Interviewer: The target is a HEAT repeat domain-containing protein from Enterobacter, possibly just one domain of it.

Its sequence is: MEILMEHDVVTRLIELTRKSDNRIAVSAIYALGEGAPTTREVIARLLELTNKADPELAAASASALGRIFRRR

The starting antibody Fv, numbered sequentially along each chain, is: VH: QVQLVQSGAEVKKPGSSVKVSCKASGGTSNYNLIIWVRQAPGQGLEWMGRILPVLGAANYAQKFQGRVTITADKSTTTAYMELSSLRSEDTAVYYCARDDLEPPDLSMADWGQGTLVTVSS VL: DIQMTQSPSTLSASVGDRVTITCRASQSISYDLAWYQQKPGKAPKLLIYKASSLQSGVPSRFSGSGSGTEFTLTISSLQPDDFATYYCQQAFQAPETFGQGTKLEIK

Where is the site?

Designer: The heavy-chain CDR-H2 loop covers a hydrophobic patch on the target's helices, formed by Leu47, Leu65 and Phe69, while CDR-H3 meets target Arg40. The light-chain CDR-L3 loop lies against target Leu4, Pro37 and Thr38. All structures and binding effects here come from computation rather than measurement.

Interviewer: With that design as the baseline, what happens to binding with heavy-chain Asn59Arg + Pro104Ala?

Designer: It is predicted to fall sharply. Heavy-chain Asn59 rests against target Phe69, while heavy-chain Pro104 has no lasting contact. The candidate cannot be placed reliably, so its contacts are unknown. A long, charged arginine may suit the hydrophobic patch poorly, or losing proline may loosen CDR-H3.

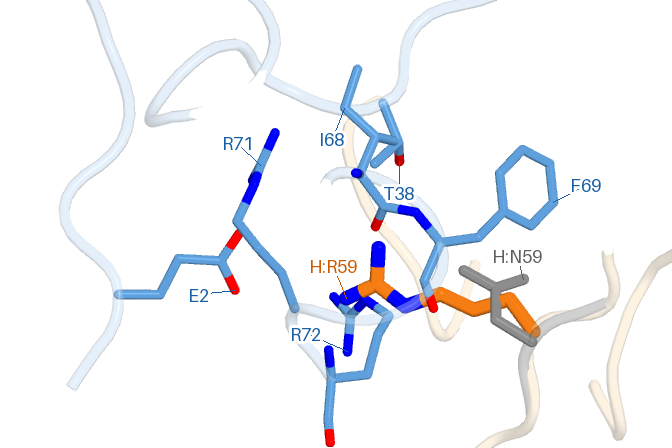
Heavy-chain Asn59Arg is laid onto the earlier pose near target Thr38, Phe69 and Arg71, with the old side chain gray, the new orange and the target blue. Dashes in these pictures mark polar contacts in a single prediction; the description keeps to bonds found in a majority of the models.

Interviewer: Is heavy-chain Pro103Gln + Leu106Ser expected to increase affinity?

Designer: Yes, a large increase is expected, and this becomes the baseline. In CDR-H3, the proline has no stable contact and the leucine only grazes target Arg40. Both replacements hydrogen-bond to Arg40 through their backbones. That suggests the loop settles better around the arginine, though neither edit can take the credit alone.

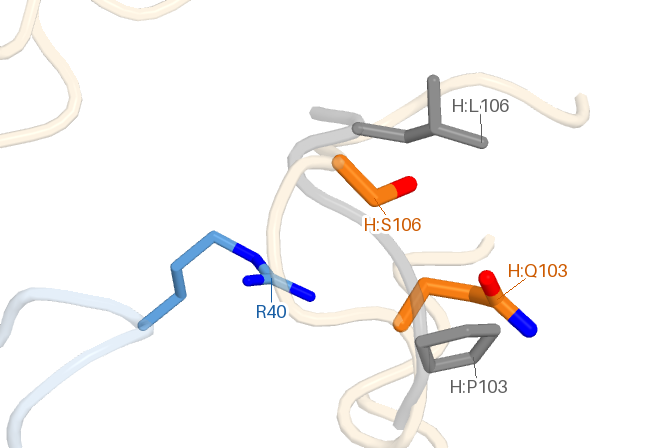
Heavy-chain Pro103Gln + Leu106Ser is shown with target Arg40.

Interviewer: Explain whether heavy-chain Tyr31Phe + light-chain Ser30Lys gains or loses affinity against that baseline.

Designer: It loses much of its predicted affinity. In CDR-H1, the tyrosine touches target Leu47 and hydrogen-bonds to target Asn51, and phenylalanine lacks its hydroxyl. In CDR-L1, lysine adds length and charge where serine brushes target His7. No dependable pose emerges, and either edit could be responsible.

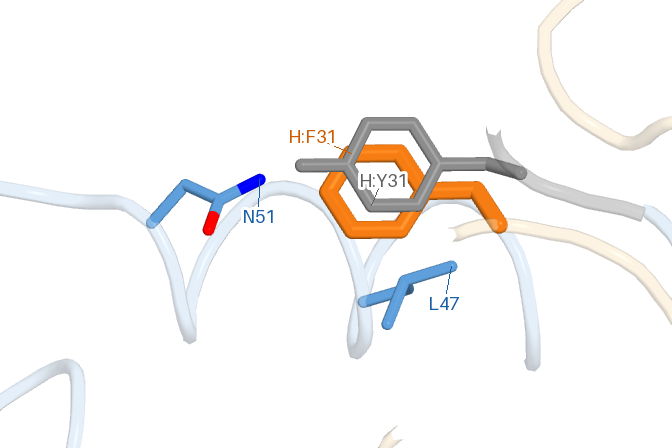
Heavy-chain Tyr31Phe is shown with target Leu47 and Asn51.

Interviewer: Tell me whether light-chain Phe92Lys + Ala94Met gains or loses affinity.

Designer: It is predicted to lose heavily. The phenylalanine covers target Leu4 and Pro37, and both original residues bond to target Thr38 through their backbones. The new arrangement is uncertain, but lysine may be a poor partner for that nonpolar surface, and methionine may crowd the loop.

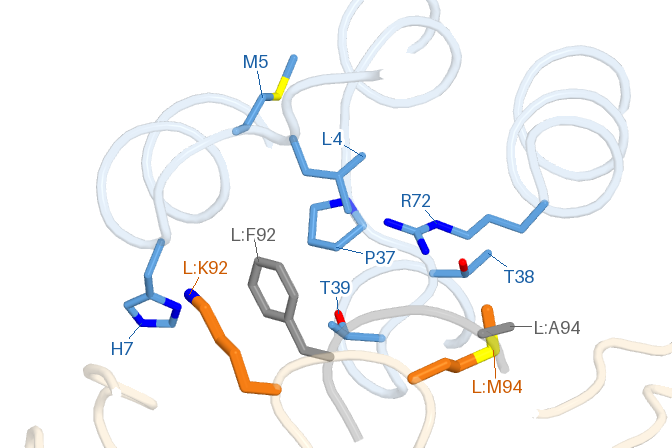
Light-chain Phe92Lys + Ala94Met appears near target Leu4, Pro37 and Thr38.

Interviewer: What happens with heavy-chain Val54Thr + light-chain Phe92Leu?

Designer: Predicted binding stays about level, so the baseline stands. The more polar threonine keeps little of valine's contact with target Leu47. Leucine preserves the packing against target Leu4 and Pro37 and the backbone bond to Thr38. Elsewhere, heavy-chain Leu52 reaches target Leu65 and light-chain Gln27 reaches target Glu2, so small gains and losses may cancel.

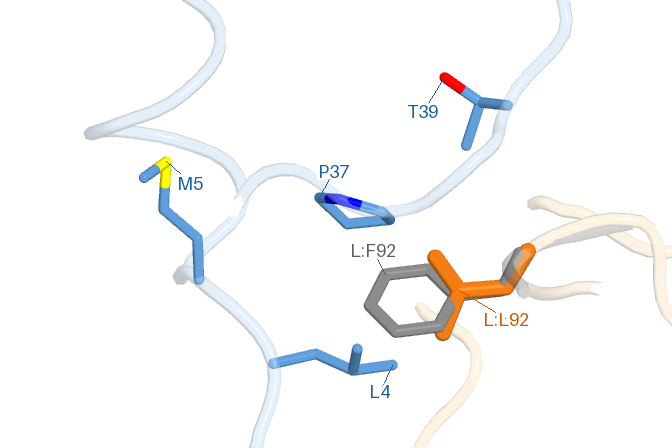
Light-chain Phe92Leu is shown with target Leu4, Met5, Pro37 and Thr39.

Interviewer: Is heavy-chain Ala57Phe + Asn59Val + Leu101Gln + Pro104Gln expected to raise affinity?

Designer: No, a large decrease is expected. In the baseline, heavy-chain Ala57 and Asn59 touch target Phe69, heavy-chain Leu101 lies against target Arg40 and Ala44, and the heavy-chain Pro104 backbone bonds to that arginine. The glutamines might cost hydrophobic packing and loop shape, but without a credible pose the cause stays open.

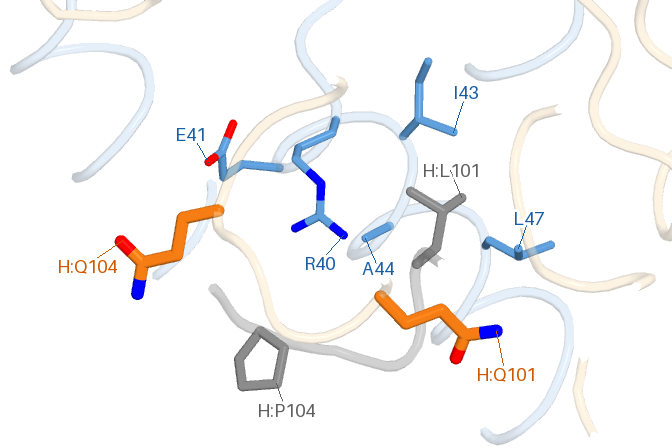
Heavy-chain Leu101Gln + Pro104Gln is laid onto the earlier pose near target Arg40, Ile43 and Ala44.

Interviewer: Explain how heavy-chain Ala57Leu alone compares with the baseline.

Designer: It gains predicted affinity and is carried forward. Alanine at this CDR-H2 position reaches only target Phe69, whereas leucine also reaches Leu65. The longer nonpolar side chain probably buries more of the hydrophobic patch.

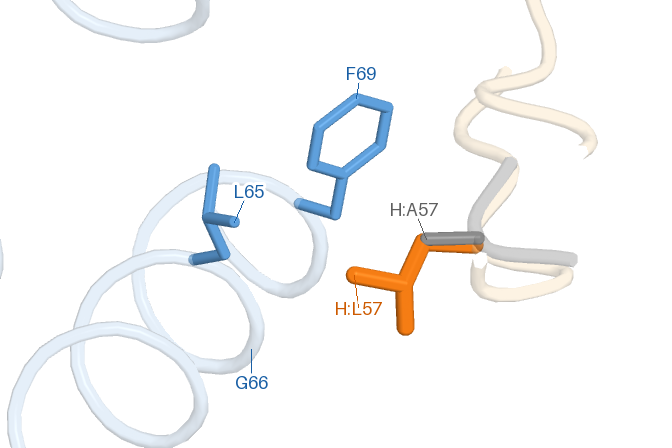
Heavy-chain Ala57Leu is shown with target Leu65, Gly66 and Phe69.

Interviewer: Tell me whether heavy-chain Leu52Phe + light-chain Glu96Lys gains or loses.

Designer: It loses a great deal of modelled affinity, and the antibody sits differently. The leucine touches target Leu47 and Phe69, while phenylalanine meets Ile43 and Phe69. In CDR-L3, the glutamate skims target Thr38, while lysine bonds to the backbone of target Arg72. Either the added bulk or the reversed charge could drive the shift.

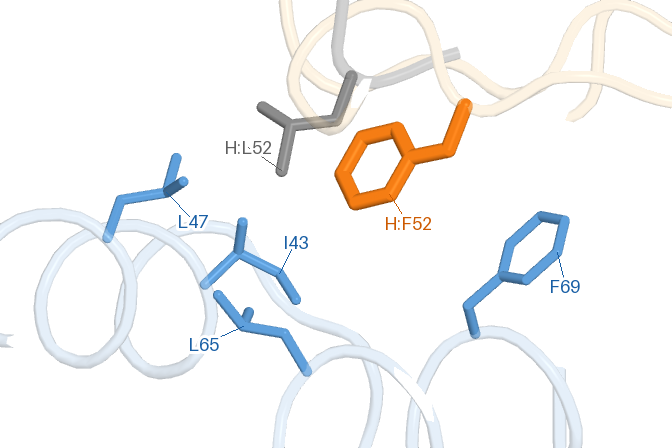
Heavy-chain Leu52Phe appears among target Ile43, Leu47, Leu65 and Phe69.

Interviewer: What happens with heavy-chain Ala109Asp + light-chain Asp32Tyr + Ser53Thr + Gln93Asn?

Designer: Binding is predicted to go up, and all four edits enter the baseline. Light-chain Asp32 hardly reaches target Thr39, but tyrosine lies against target His7, Thr39 and Glu41 and hydrogen-bonds to Glu41. It also removes a negative charge near that glutamate.

Light-chain Asn93 keeps glutamine's contact with target Leu4 and its bond to the Thr38 backbone, and trades packing against Thr38 for another hydrogen bond. Nearby, light-chain Ser30 settles against target His7, and light-chain Phe92 gains a backbone bond to target Thr39. Heavy-chain position 109 and light-chain position 53 have no steady contact before or after, so the tyrosine and asparagine are the likelier contributors.

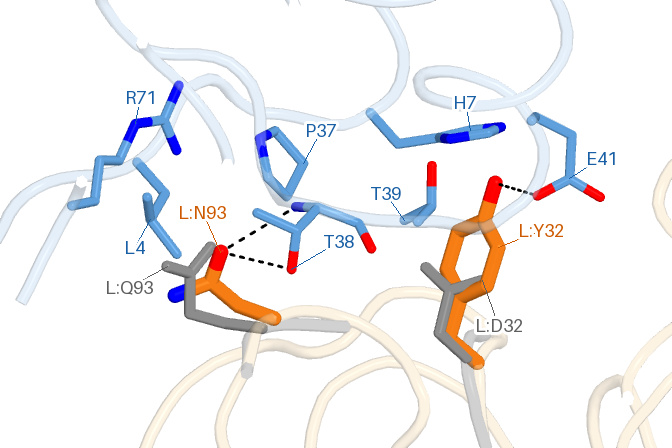
Light-chain Asp32Tyr + Gln93Asn is shown with target Leu4, His7, Thr38, Thr39 and Glu41.

Interviewer: Is heavy-chain Arg50Pro + Leu55Ala + Pro104Glu + light-chain Tyr32Phe expected to increase affinity?

Designer: No, a steep drop is expected, with no trustworthy pose. Proline cannot reproduce the bonds from heavy-chain Arg50 to target Thr38, and alanine offers target Leu47 less surface than leucine. Glutamate could reshape the backbone that binds target Arg40, and phenylalanine has no hydroxyl for target Glu41. Any of these might contribute.

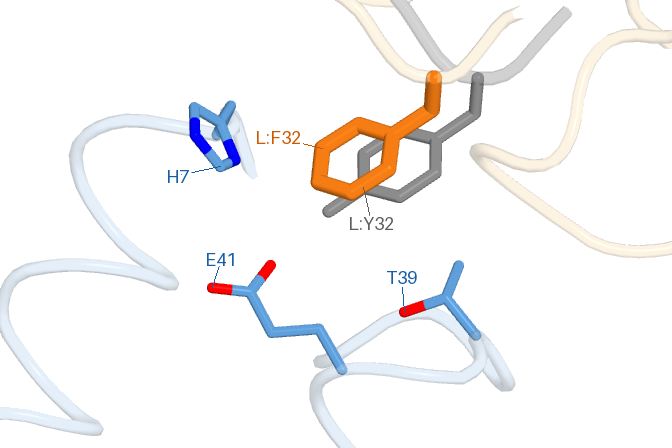
Light-chain Tyr32Phe is shown with target His7, Thr39 and Glu41.

Interviewer: Explain whether heavy-chain Leu52Phe by itself gains or loses against the baseline.

Designer: It suffers a large predicted loss. The ring still touches target Leu47 and Phe69, but heavy-chain Val54 and Leu55 lose their contact with that leucine, and heavy-chain Asp99 stops packing against target Arg40. The larger side chain seems to wedge its neighbours away from the target.

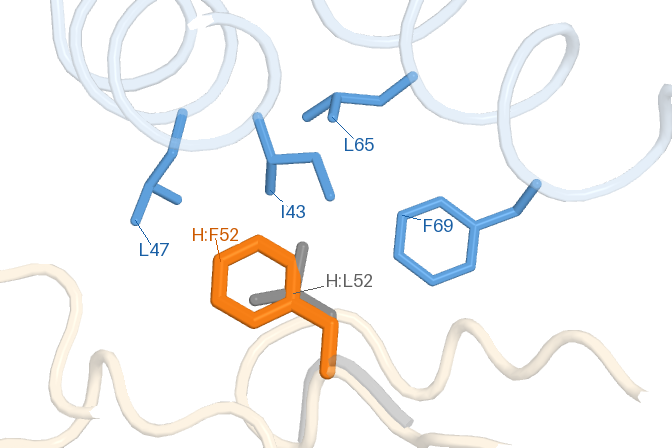
Heavy-chain Leu52Phe is shown with target Ile43, Leu47, Leu65 and Phe69.

Interviewer: Tell me whether heavy-chain Glu102Gly + Ser106Leu + light-chain Tyr32Asp + Phe92Tyr gains or loses.

Designer: It loses predicted affinity. Aspartate gives up the tyrosine's hold on target His7, Thr39 and Glu41, a plausible cause though not an isolated one. Light-chain Tyr92 adds packing against target Thr39 and a bond to the Met5 backbone. Heavy-chain position 106 keeps its backbone bond to target Arg40, and position 102 still has no firm contact.

Elsewhere, heavy-chain Leu57 and Leu101 pick up target Gly66 and Ile43 respectively, while heavy-chain Leu55 leaves target Leu47 and light-chain Tyr31 leaves target His7.

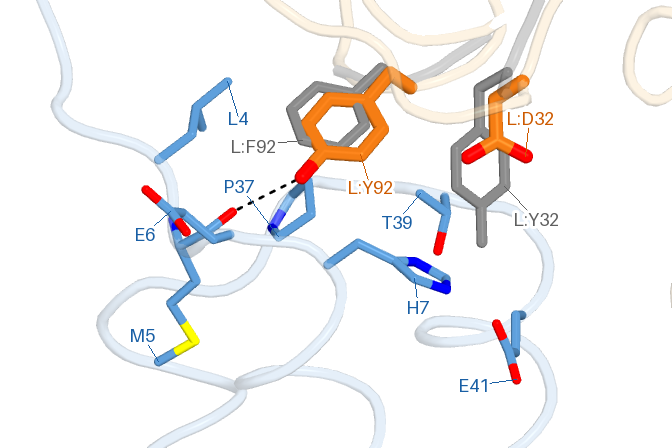
Light-chain Tyr32Asp + Phe92Tyr appears near target Met5, His7, Thr39 and Glu41.

Interviewer: What happens with heavy-chain Asp99Arg + Leu101Ile + light-chain Tyr31Ile + Ala94Gly?

Designer: Modelled binding goes far down, and the candidate finds no settled position. Heavy-chain Asp99 forms a salt bridge with target Arg40, so arginine would probably turn attraction into repulsion. The other edits may matter too, since the leucine touches target Arg40 and Ala44, the tyrosine touches His7, and the alanine's backbone bonds to Thr38.

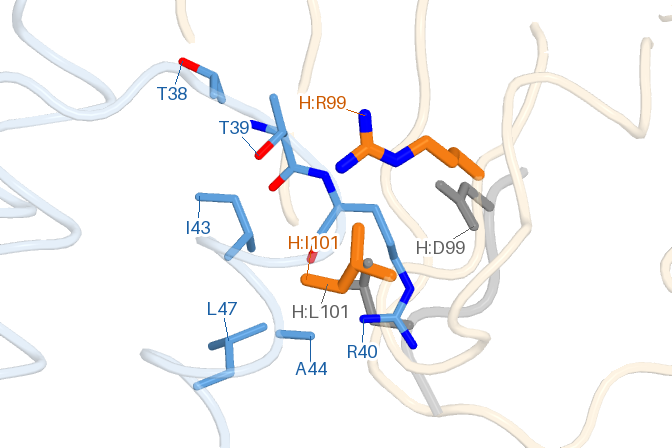
Heavy-chain Asp99Arg + Leu101Ile is shown with target Arg40, Ile43 and Ala44.

Interviewer: Is heavy-chain Gln103Leu + light-chain Phe92Tyr expected to increase affinity?

Designer: No, little change is expected, and neither edit is kept. Leucine makes the same backbone bond to target Arg40 as glutamine. Tyrosine retains phenylalanine's contacts, adding packing against target Thr39 and bonds to the backbones of Met5 and His7. Those bonds may merely repay the cost of displacing water.

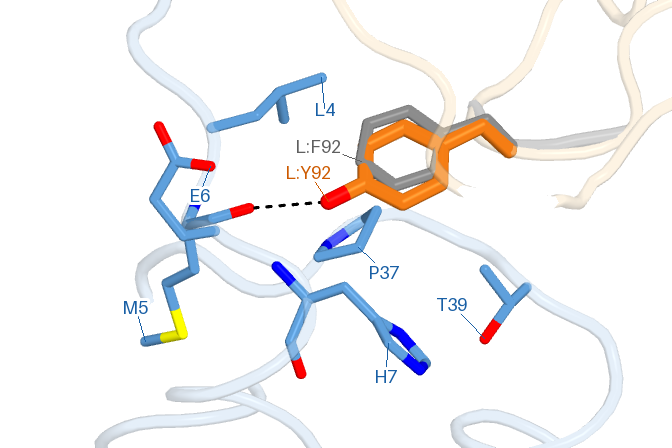
Light-chain Phe92Tyr is shown with target Leu4, Met5, His7, Pro37 and Thr39.

Interviewer: Explain whether light-chain Asn93Ser gains or loses affinity.

Designer: It is predicted to lose affinity. Asparagine touches target Leu4 and hydrogen-bonds to both the backbone and side chain of target Thr38. Serine only brushes those residues, so although polar, it appears too short.

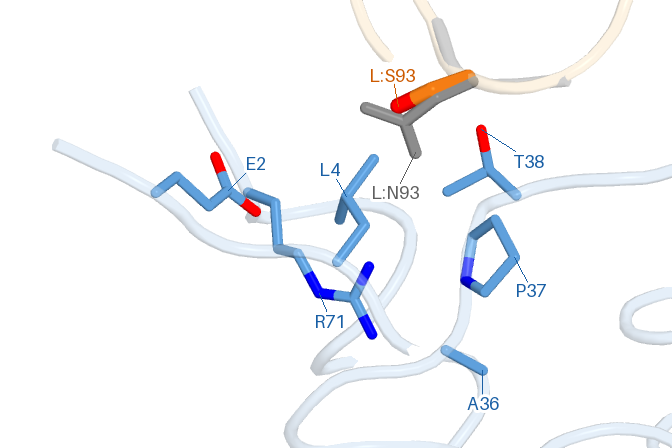
Light-chain Asn93Ser is shown with target Leu4, Pro37 and Thr38.

Interviewer: Which design comes out best overall?

Designer: The one carrying heavy-chain Ala57Leu + Pro103Gln + Leu106Ser + Ala109Asp and light-chain Asp32Tyr + Ser53Thr + Gln93Asn. It is predicted to bind far better than the start, with a confidently modelled interface.

Its sequence is: VH: QVQLVQSGAEVKKPGSSVKVSCKASGGTSNYNLIIWVRQAPGQGLEWMGRILPVLGLANYAQKFQGRVTITADKSTTTAYMELSSLRSEDTAVYYCARDDLEQPDSSMDDWGQGTLVTVSS VL: DIQMTQSPSTLSASVGDRVTITCRASQSISYYLAWYQQKPGKAPKLLIYKASTLQSGVPSRFSGSGSGTEFTLTISSLQPDDFATYYCQQAFNAPETFGQGTKLEIK

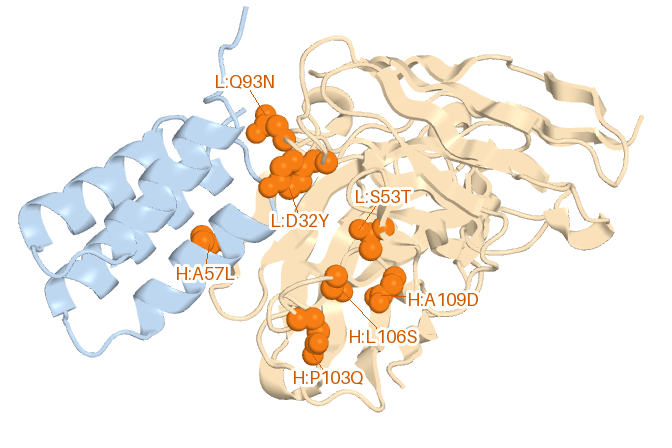
The final complex shows the target in pale blue and the binder in pale orange, with side chains that differ from the start as orange spheres.

Interviewer: What does this target want from a binder?

Designer: Over target Leu47, Leu65 and Phe69, the predictions favor aliphatic side chains, notably leucine at heavy-chain positions 52 and 57. Around target Arg40, they favor acidic heavy-chain Asp99, nonpolar Leu101 and a CDR-H3 backbone shaped to hydrogen-bond with the arginine. Target Thr38 takes polar partners with enough reach, heavy-chain Arg50 and light-chain Asn93. Tyrosine suits heavy-chain position 31 and light-chain position 32, offering both packing and a hydrogen bond, while light-chain position 92 appears to accept phenylalanine, leucine or tyrosine.

The clearest edits to avoid are heavy-chain Leu52Phe and light-chain Asn93Ser, each predicted to weaken binding on its own. More tentatively, because these come only in combinations, the predictions disfavor adding positive charge at the interface or stripping the hydroxyls from those two tyrosines.